A binder for this site on the ATP-cone domain-containing protein of Lactobacillaceae had to reconcile two kinds of chemistry. The largely helical surface offered aromatic and aliphatic side chains that could be shielded from water, but among them lay acidic and basic groups that would be costly to bury without a partner. As no assay was run, all structures and all effects on binding described here were a model's predictions.

The target had the sequence: MDLAKSITDAKLRVIKNDGTLIEFHPDQLRAALSEFTNNPDVIKRSEVLILTQLLSYSEIKQFDLKCIVYRTLRQLRYSKVANQYYRKKLAHEL

The starting design, a 64-residue minibinder, had the sequence: DEDFTPEEREADRRFGAAFEIARSLIRRKPRSFFRRLKRAFRRFEASGNSEEGFRAFVRFAREQ

The binder met the target through an N-terminal loop and its first two helices. In each round, changes were made to the best design so far, termed the reference, and the variant was compared with it.

The first round put isoleucine in place of the binder's Phe15, which lay in the first helix against the target's Tyr70 and Tyr86. What this change did, in essence, was sharply reduce predicted binding. The variant could not be placed reliably on the target. A shorter, branched side chain presumably could not supply the broad face that the ring had offered to the tyrosines.

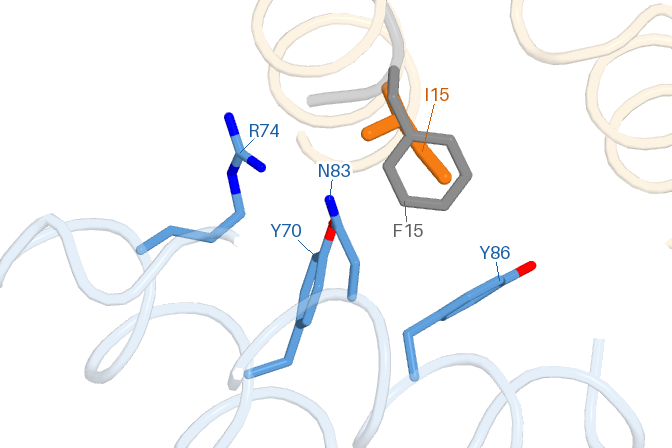
Isoleucine in place of Phe15 near Tyr70 and Tyr86, with the old side chain gray, the new one orange and target residues blue. These views use one predicted model apiece and draw its polar contacts as dashes; a bond that most other predictions lack is treated as absent in the text.

Proline was next tried in place of Ala22, a first-helix residue that only grazed the target's Leu94. By the prediction, this left the binder holding the target far less tightly, with no dependable binding geometry. Proline lacks the amide hydrogen needed within a helix, so it may have distorted the segment carrying much of the interface.

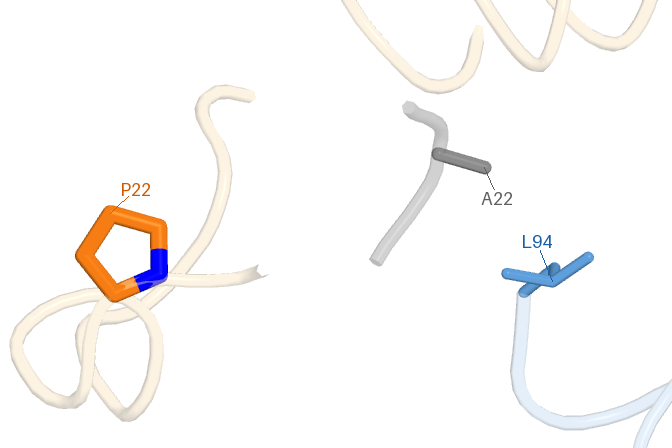
Proline in place of Ala22, overlaid on the earlier pose beside the target's Leu94.

The third round introduced arginine in place of Glu20, whose carboxylate formed a salt bridge from the first helix to the target's Arg71. What the change produced was weaker predicted binding. The arrangement of the complex became uncertain, plausibly because an attraction had been exchanged for repulsion between like charges.

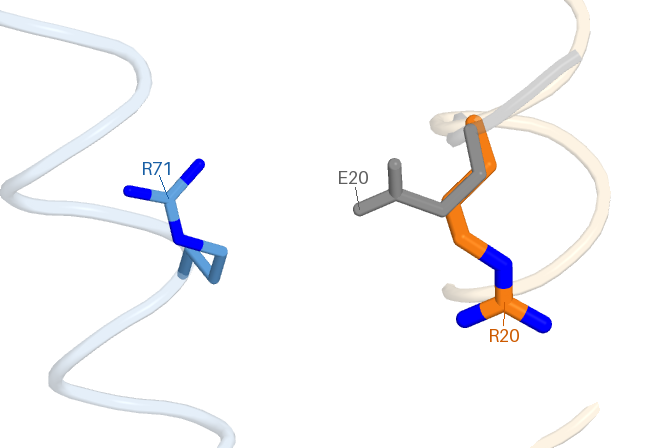
Arginine in place of Glu20, with the target's Arg71.

Glutamine was then put in place of Gly16, which sat in the same helix at the fringe of the target's Tyr70 and Arg74. When this was modeled, the stability of the complex was essentially unaffected, and the reference was retained. The glutamine lay against Arg74 and hydrogen-bonded to it, and the binder's Glu45 gained a hydrogen bond to the target's Tyr86. However, the binder's Asp12, Phe15 and Ile26 lost contact with the target's Ser79, Tyr70 and Leu94, respectively, so gains and losses may have canceled.

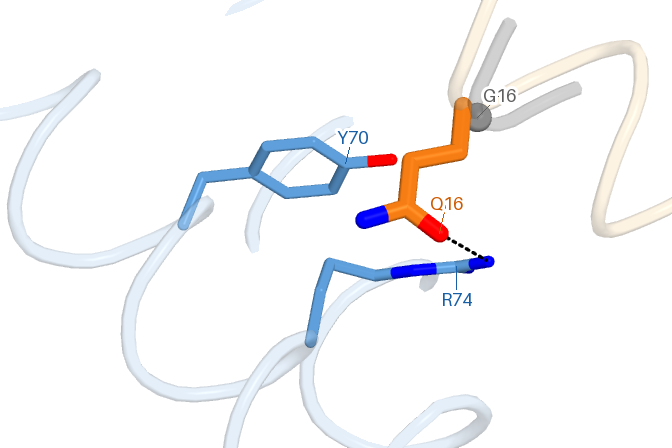
Glutamine in place of Gly16, with the target's Tyr70 and Arg74.

The fifth round combined glutamine in place of Gly16 with leucine in place of Glu20, the partner of the target's Arg71, and isoleucine in place of Phe34, a second-helix residue that brushed the target's Leu94. This binder was expected to bind far less avidly than the reference, and no trustworthy complex emerged. Since the glutamine had been tolerated alone, suspicion fell on the lost salt bridge or the smaller residue at position 34, though these were not separated.

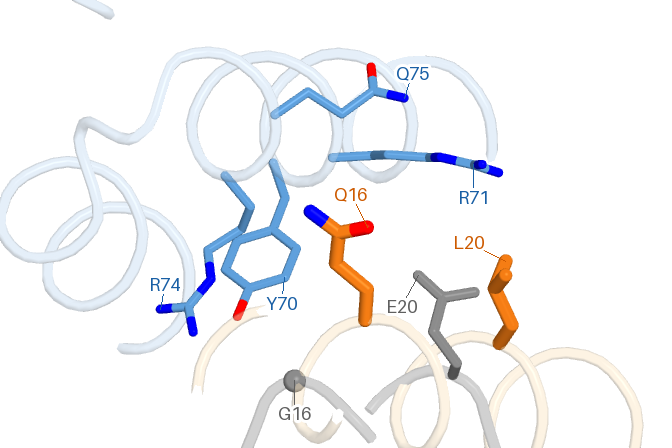
Glutamine in place of Gly16 and leucine in place of Glu20, with the target's Tyr70, Arg71 and Arg74.

The next variant carried aspartate in place of Glu2, phenylalanine in place of Asp12 and asparagine in place of Glu20. Glu2, in the loop, had rested on the target's Tyr78, Ser79 and Lys80. Asp12, in the first helix, had formed a salt bridge with Arg74 and hydrogen bonds to that residue, Ser79 and Asn83, while Glu20 had paired with Arg71. Predicted affinity was greatly reduced, and the binder's position was unresolved. Removing the acidic partners of both target arginines was a likely cause, but no single change could be blamed.

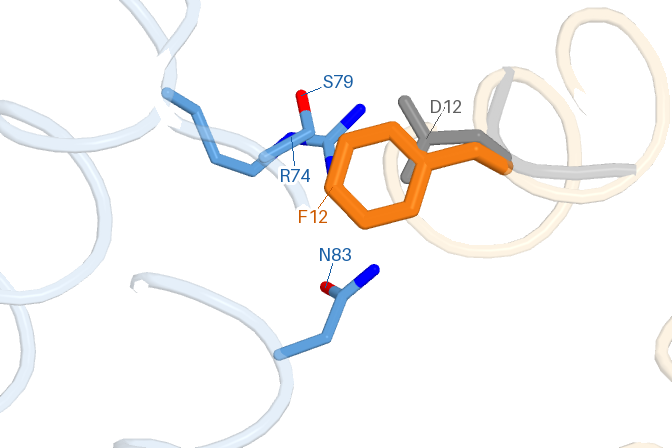
Phenylalanine in place of Asp12, overlaid on the earlier pose with the target's Arg74, Ser79 and Asn83.

Serine was then tried in place of Arg27, which reached from the first helix to form a salt bridge with the target's Asp64. In effect, this left predicted binding as it was, and the change was not kept. The serine made no persistent contact, suggesting that the original ion pair had contributed little, as is common where water competes for the charges.

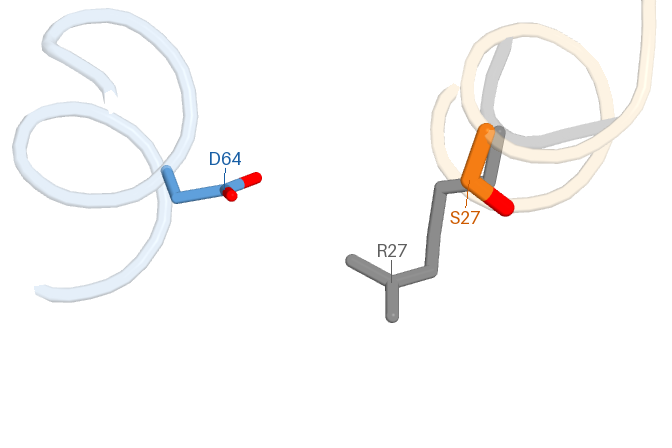
Serine in place of Arg27, with the target's Asp64.

The eighth round placed valine instead of Glu45, a second-helix residue lying against the target's Tyr86. This probably left the binder holding the target more tightly, according to the model, and the variant became the reference. Valine itself made no lasting contact. The binder's Phe19 and Ala22 now lay against the target's Leu94, and Lys38 against Glu93, while Ile26 left Leu94 and Phe41 left Tyr86. The benefit may have come from this resettling or from removing a charge beside a nonpolar patch.

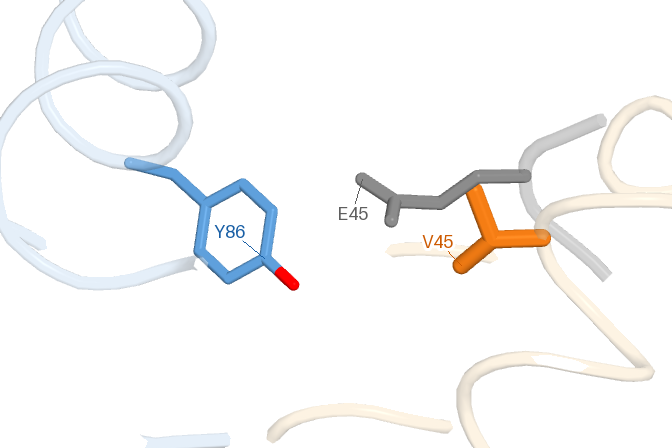
Valine in place of Glu45, with the target's Tyr86.

Lysine in place of Glu2, glycine in place of Asp12 and leucine in place of Arg27 were then introduced together. The original residues had engaged, respectively, the target's Lys80, the polar cluster around Arg74, and Asp64. What they produced was much weaker predicted binding, without a credible pose. Glycine could not reproduce the aspartate's side-chain bonds, and the new lysine may have repelled Lys80, but their shares were unknown.

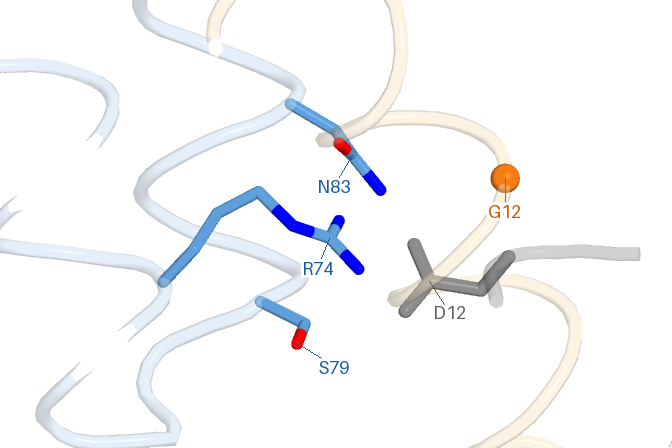
Glycine in place of Asp12, overlaid on the earlier pose with the target's Arg74, Ser79 and Asn83.

The tenth round brought asparagine in place of Asp3, arginine in place of Ile26 and glutamine in place of Arg27. Asp3 had skimmed the target's Lys80 from the loop, Ile26 had leaned on Phe63 from the first helix, and Arg27 had paired with Asp64. When these were modeled, the complex was stabilized, and all three were carried forward. Arg26 still lay on Phe63 and added a salt bridge and a hydrogen bond with the target's Glu93, whereas Asn3 and Gln27 made only glancing contact. The binder's Lys38 also bonded to the backbone of the target's His92, and Phe41 returned to Tyr86. Arginine seemed suited to a spot both nonpolar and acidic, although this round alone could not assign the credit.

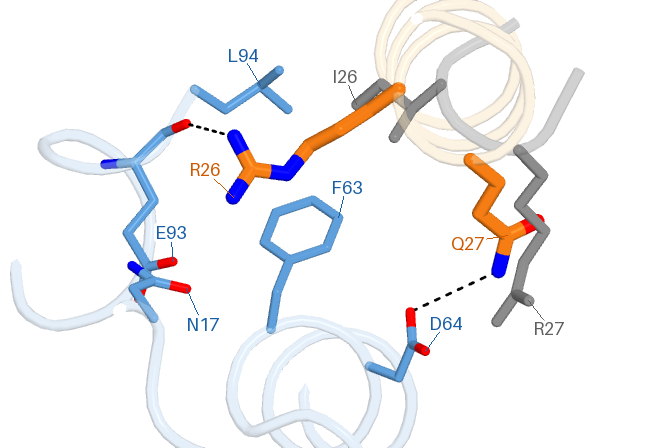
Arginine in place of Ile26 and glutamine in place of Arg27, with the target's Phe63, Asp64 and Glu93.

Lysine was next put in place of Arg23, which rested on the target's Cys67 from the first helix, close to the like charge of Arg71. The resulting binder was predicted to bind far less avidly than the reference. Lys23 formed a salt bridge with the target's Asp64, but no longer covered Cys67, and the binder's Glu20 ceased to lie against Arg71. Surface coverage apparently mattered more here than an added ion pair.

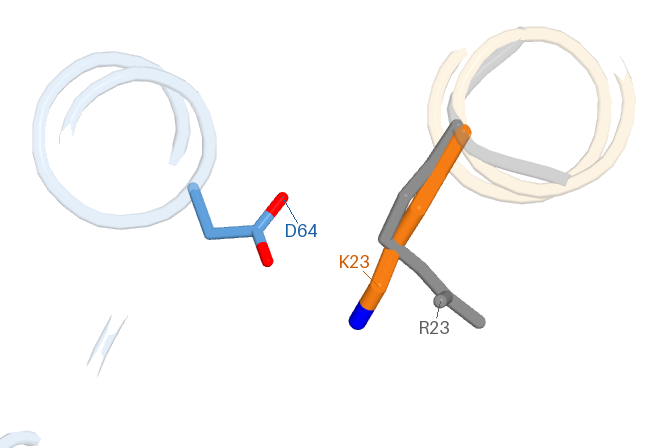
Lysine in place of Arg23 beside the target's Asp64, with the earlier binder overlaid on the new pose.

The twelfth round tested asparagine in place of Asp12, then bonded to the target's Arg74 and Asn83. Computed affinity fell steeply, and the binder found no well-defined seat. Because asparagine is nearly the same size and can still form hydrogen bonds, the negative charge facing Arg74 was probably the decisive loss.

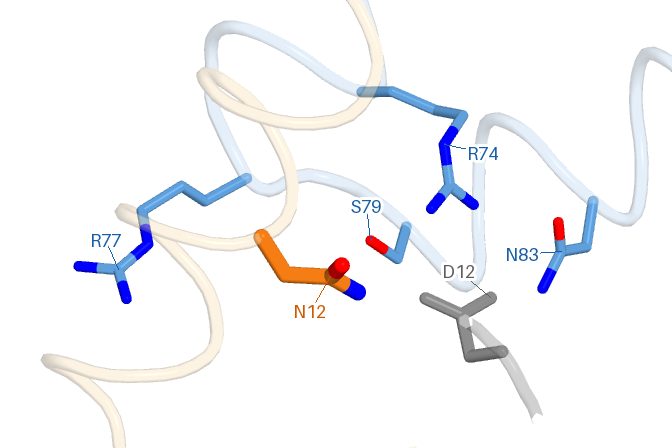
Asparagine in place of Asp12, overlaid on the earlier pose with the target's Arg74, Ser79 and Asn83.

Asparagine in place of Phe19 was then combined with isoleucine in place of Arg31 and tryptophan in place of Phe41. Phe19 had been nestled among the target's Cys67, Tyr70, Tyr86, Leu90 and Leu94. In the second helix, Arg31 had just reached the target's Asn17, and Phe41 had covered Tyr86 and Leu94. The net effect was to cut predicted binding severely, leaving the pose in doubt. A small amide seemed poorly matched to the nonpolar surroundings of position 19, though the other changes may also have contributed.

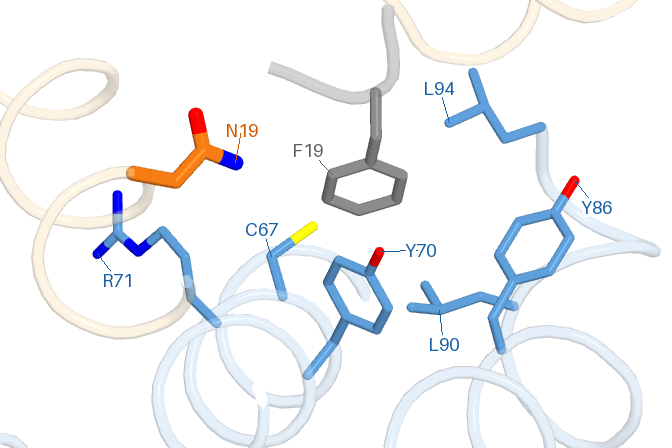
Asparagine in place of Phe19, overlaid on the earlier pose with the target's Tyr70, Tyr86, Leu90 and Leu94.

The fourteenth round put phenylalanine in place of Arg26, which spanned the target's Phe63 and Glu93. This was predicted to leave the binder attached far less tightly, and no convincing arrangement was obtained. The ring might have suited Phe63, but it offered no polar partner for Glu93.

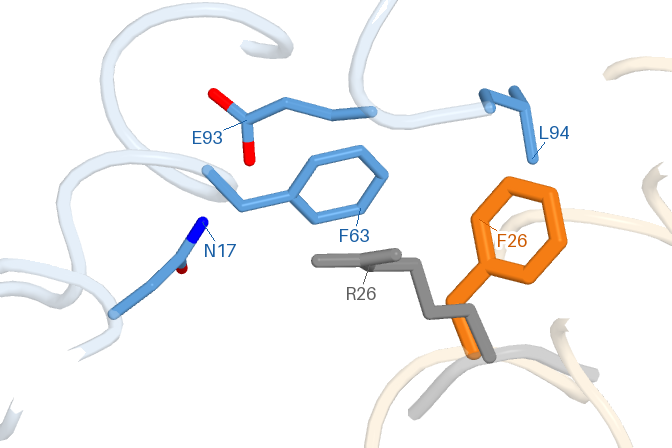
Phenylalanine in place of Arg26, overlaid on the earlier pose with the target's Phe63 and Glu93.

Tryptophan was then tried in place of the same Arg26. What it produced was weaker predicted binding. The indole lay against the target's Lys61 and Phe63 but made no bonds to Glu93, and the added packing apparently did not compensate. The contacts did not establish why it cost less than phenylalanine.

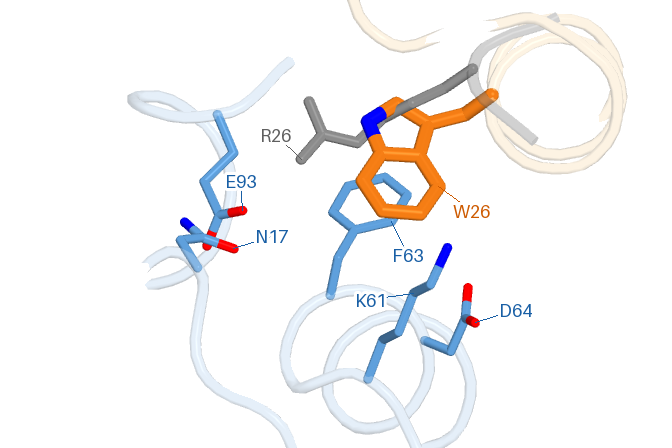
Tryptophan in place of Arg26, with the target's Lys61, Phe63 and Glu93.

The next round introduced serine in place of Asp12, histidine in place of Phe19 and aspartate in place of Lys38. These replaced the partner of the target's Arg74, the ring beside its tyrosines, and a second-helix residue touching its His92 backbone and Leu94. When they were modeled, the complex was strongly destabilized and its geometry was unreliable. Loss of the charge at position 12 might have sufficed, so little could be concluded about the other changes.

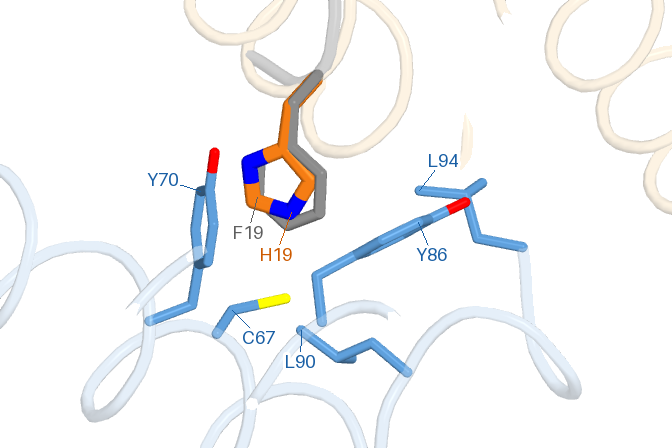
Histidine in place of Phe19, overlaid on the earlier pose with the target's Tyr70, Tyr86, Leu90 and Leu94.

Isoleucine was then restored in place of Arg26, the residue linking the target's Phe63 and Glu93. This binder was expected to bind less avidly than the reference. Ile26 touched only Phe63, and the binder's Lys38 shifted its hydrogen bond from the backbone of the target's His92 to that of Glu93. The reversion indicated that arginine itself had helped in the tenth round, plausibly by adding polar contacts to its packing.

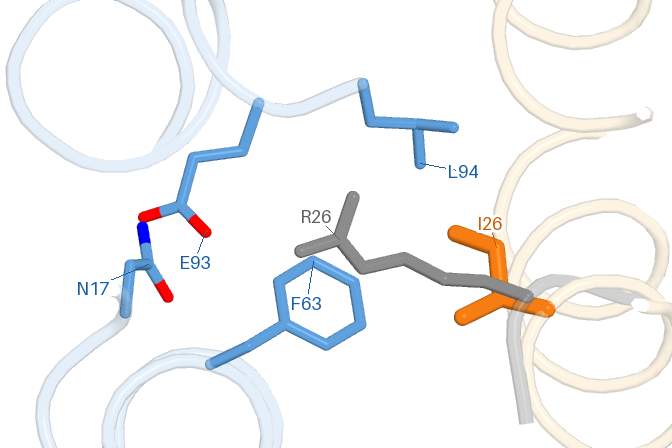
Isoleucine in place of Arg26, with the target's Phe63 and Glu93.

The eighteenth round put tyrosine in place of Arg23, which lay on the target's Cys67 near Arg71. Predicted affinity was greatly improved, and the variant became the reference. Tyr23 spread across the target's Phe63, Cys67 and Arg71 and hydrogen-bonded to Asp64. The binder's Phe19 also reached Arg71, while Arg26 gave up its salt bridge with Glu93. A broad, neutral ring with a polar tip probably relieved the repulsion while providing the coverage that lysine had lacked.

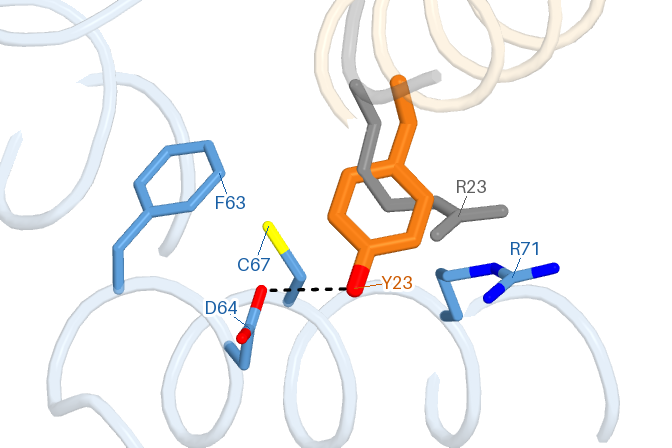
Tyrosine in place of Arg23, with the target's Phe63, Asp64, Cys67 and Arg71.

Methionine in place of Gln27, glutamine in place of Leu37 and histidine in place of Phe41 were then tested together. Gln27 had grazed the target's Asp64, while in the second helix Leu37 had rested on Leu94, and Phe41 on both Leu94 and Tyr86. What these changes did was markedly reduce predicted binding. Met27 remained peripheral, Gln37 scarcely reached Leu94, and His41 traded its packing for a hydrogen bond to Tyr86. The binder's Ala22, Lys38 and Arg42 also lost contact with the target's Leu94, Glu93 and Ala91, respectively. The polar replacements may together have loosened the nonpolar enclosure of Leu94.

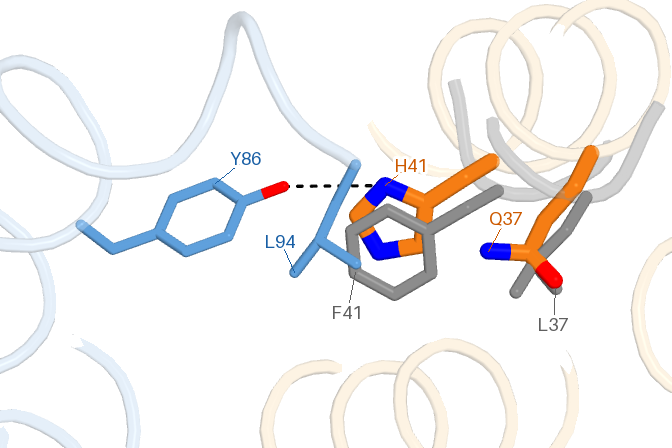
Histidine in place of Phe41 and glutamine in place of Leu37, with the target's Tyr86 and Leu94.

The best design overall was thus that of the eighteenth round, carrying Asn3, Tyr23, Arg26, Gln27 and Val45. It was predicted to bind far better than the starting design, and its interface was modeled with confidence.

Its sequence was: DENFTPEEREADRRFGAAFEIAYSLRQRKPRSFFRRLKRAFRRFVASGNSEEGFRAFVRFAREQ

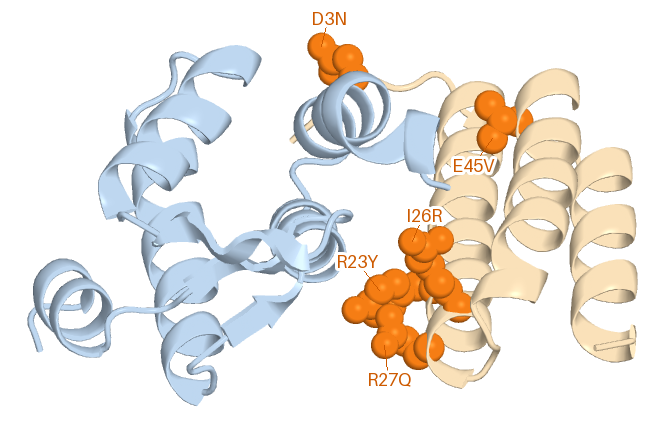
The final complex, with the target pale blue, the binder pale orange and side chains differing from the start shown as orange spheres.

Taken together, the predictions favored a nonpolar center on the binder, with phenylalanines at 15 and 19 against the target's Tyr70 and Tyr86, and with Ala22, Leu37 and Phe41 gathered around its Leu94. The evidence for positions 19, 37 and 41 came only from combined changes. Alongside this center, they favored aspartate at 12 and glutamate at 20, facing the target's Arg74 and Arg71, and tyrosine at 23, covering Phe63 and Cys67 while bonding to Asp64. Arginine was preferred at 26, although it retained only its packing on Phe63 in the final complex. Valine was preferred to glutamate at 45, and position 27 did not need a charge.

The predictions disfavored neutralizing Asp12, reversing the charge of Glu20, placing proline within the first helix, using lysine at 23 or a hydrophobic residue at 26, and making the center smaller or more polar. A new hydrogen bond or salt bridge was not in itself enough, particularly when it came at the expense of packing.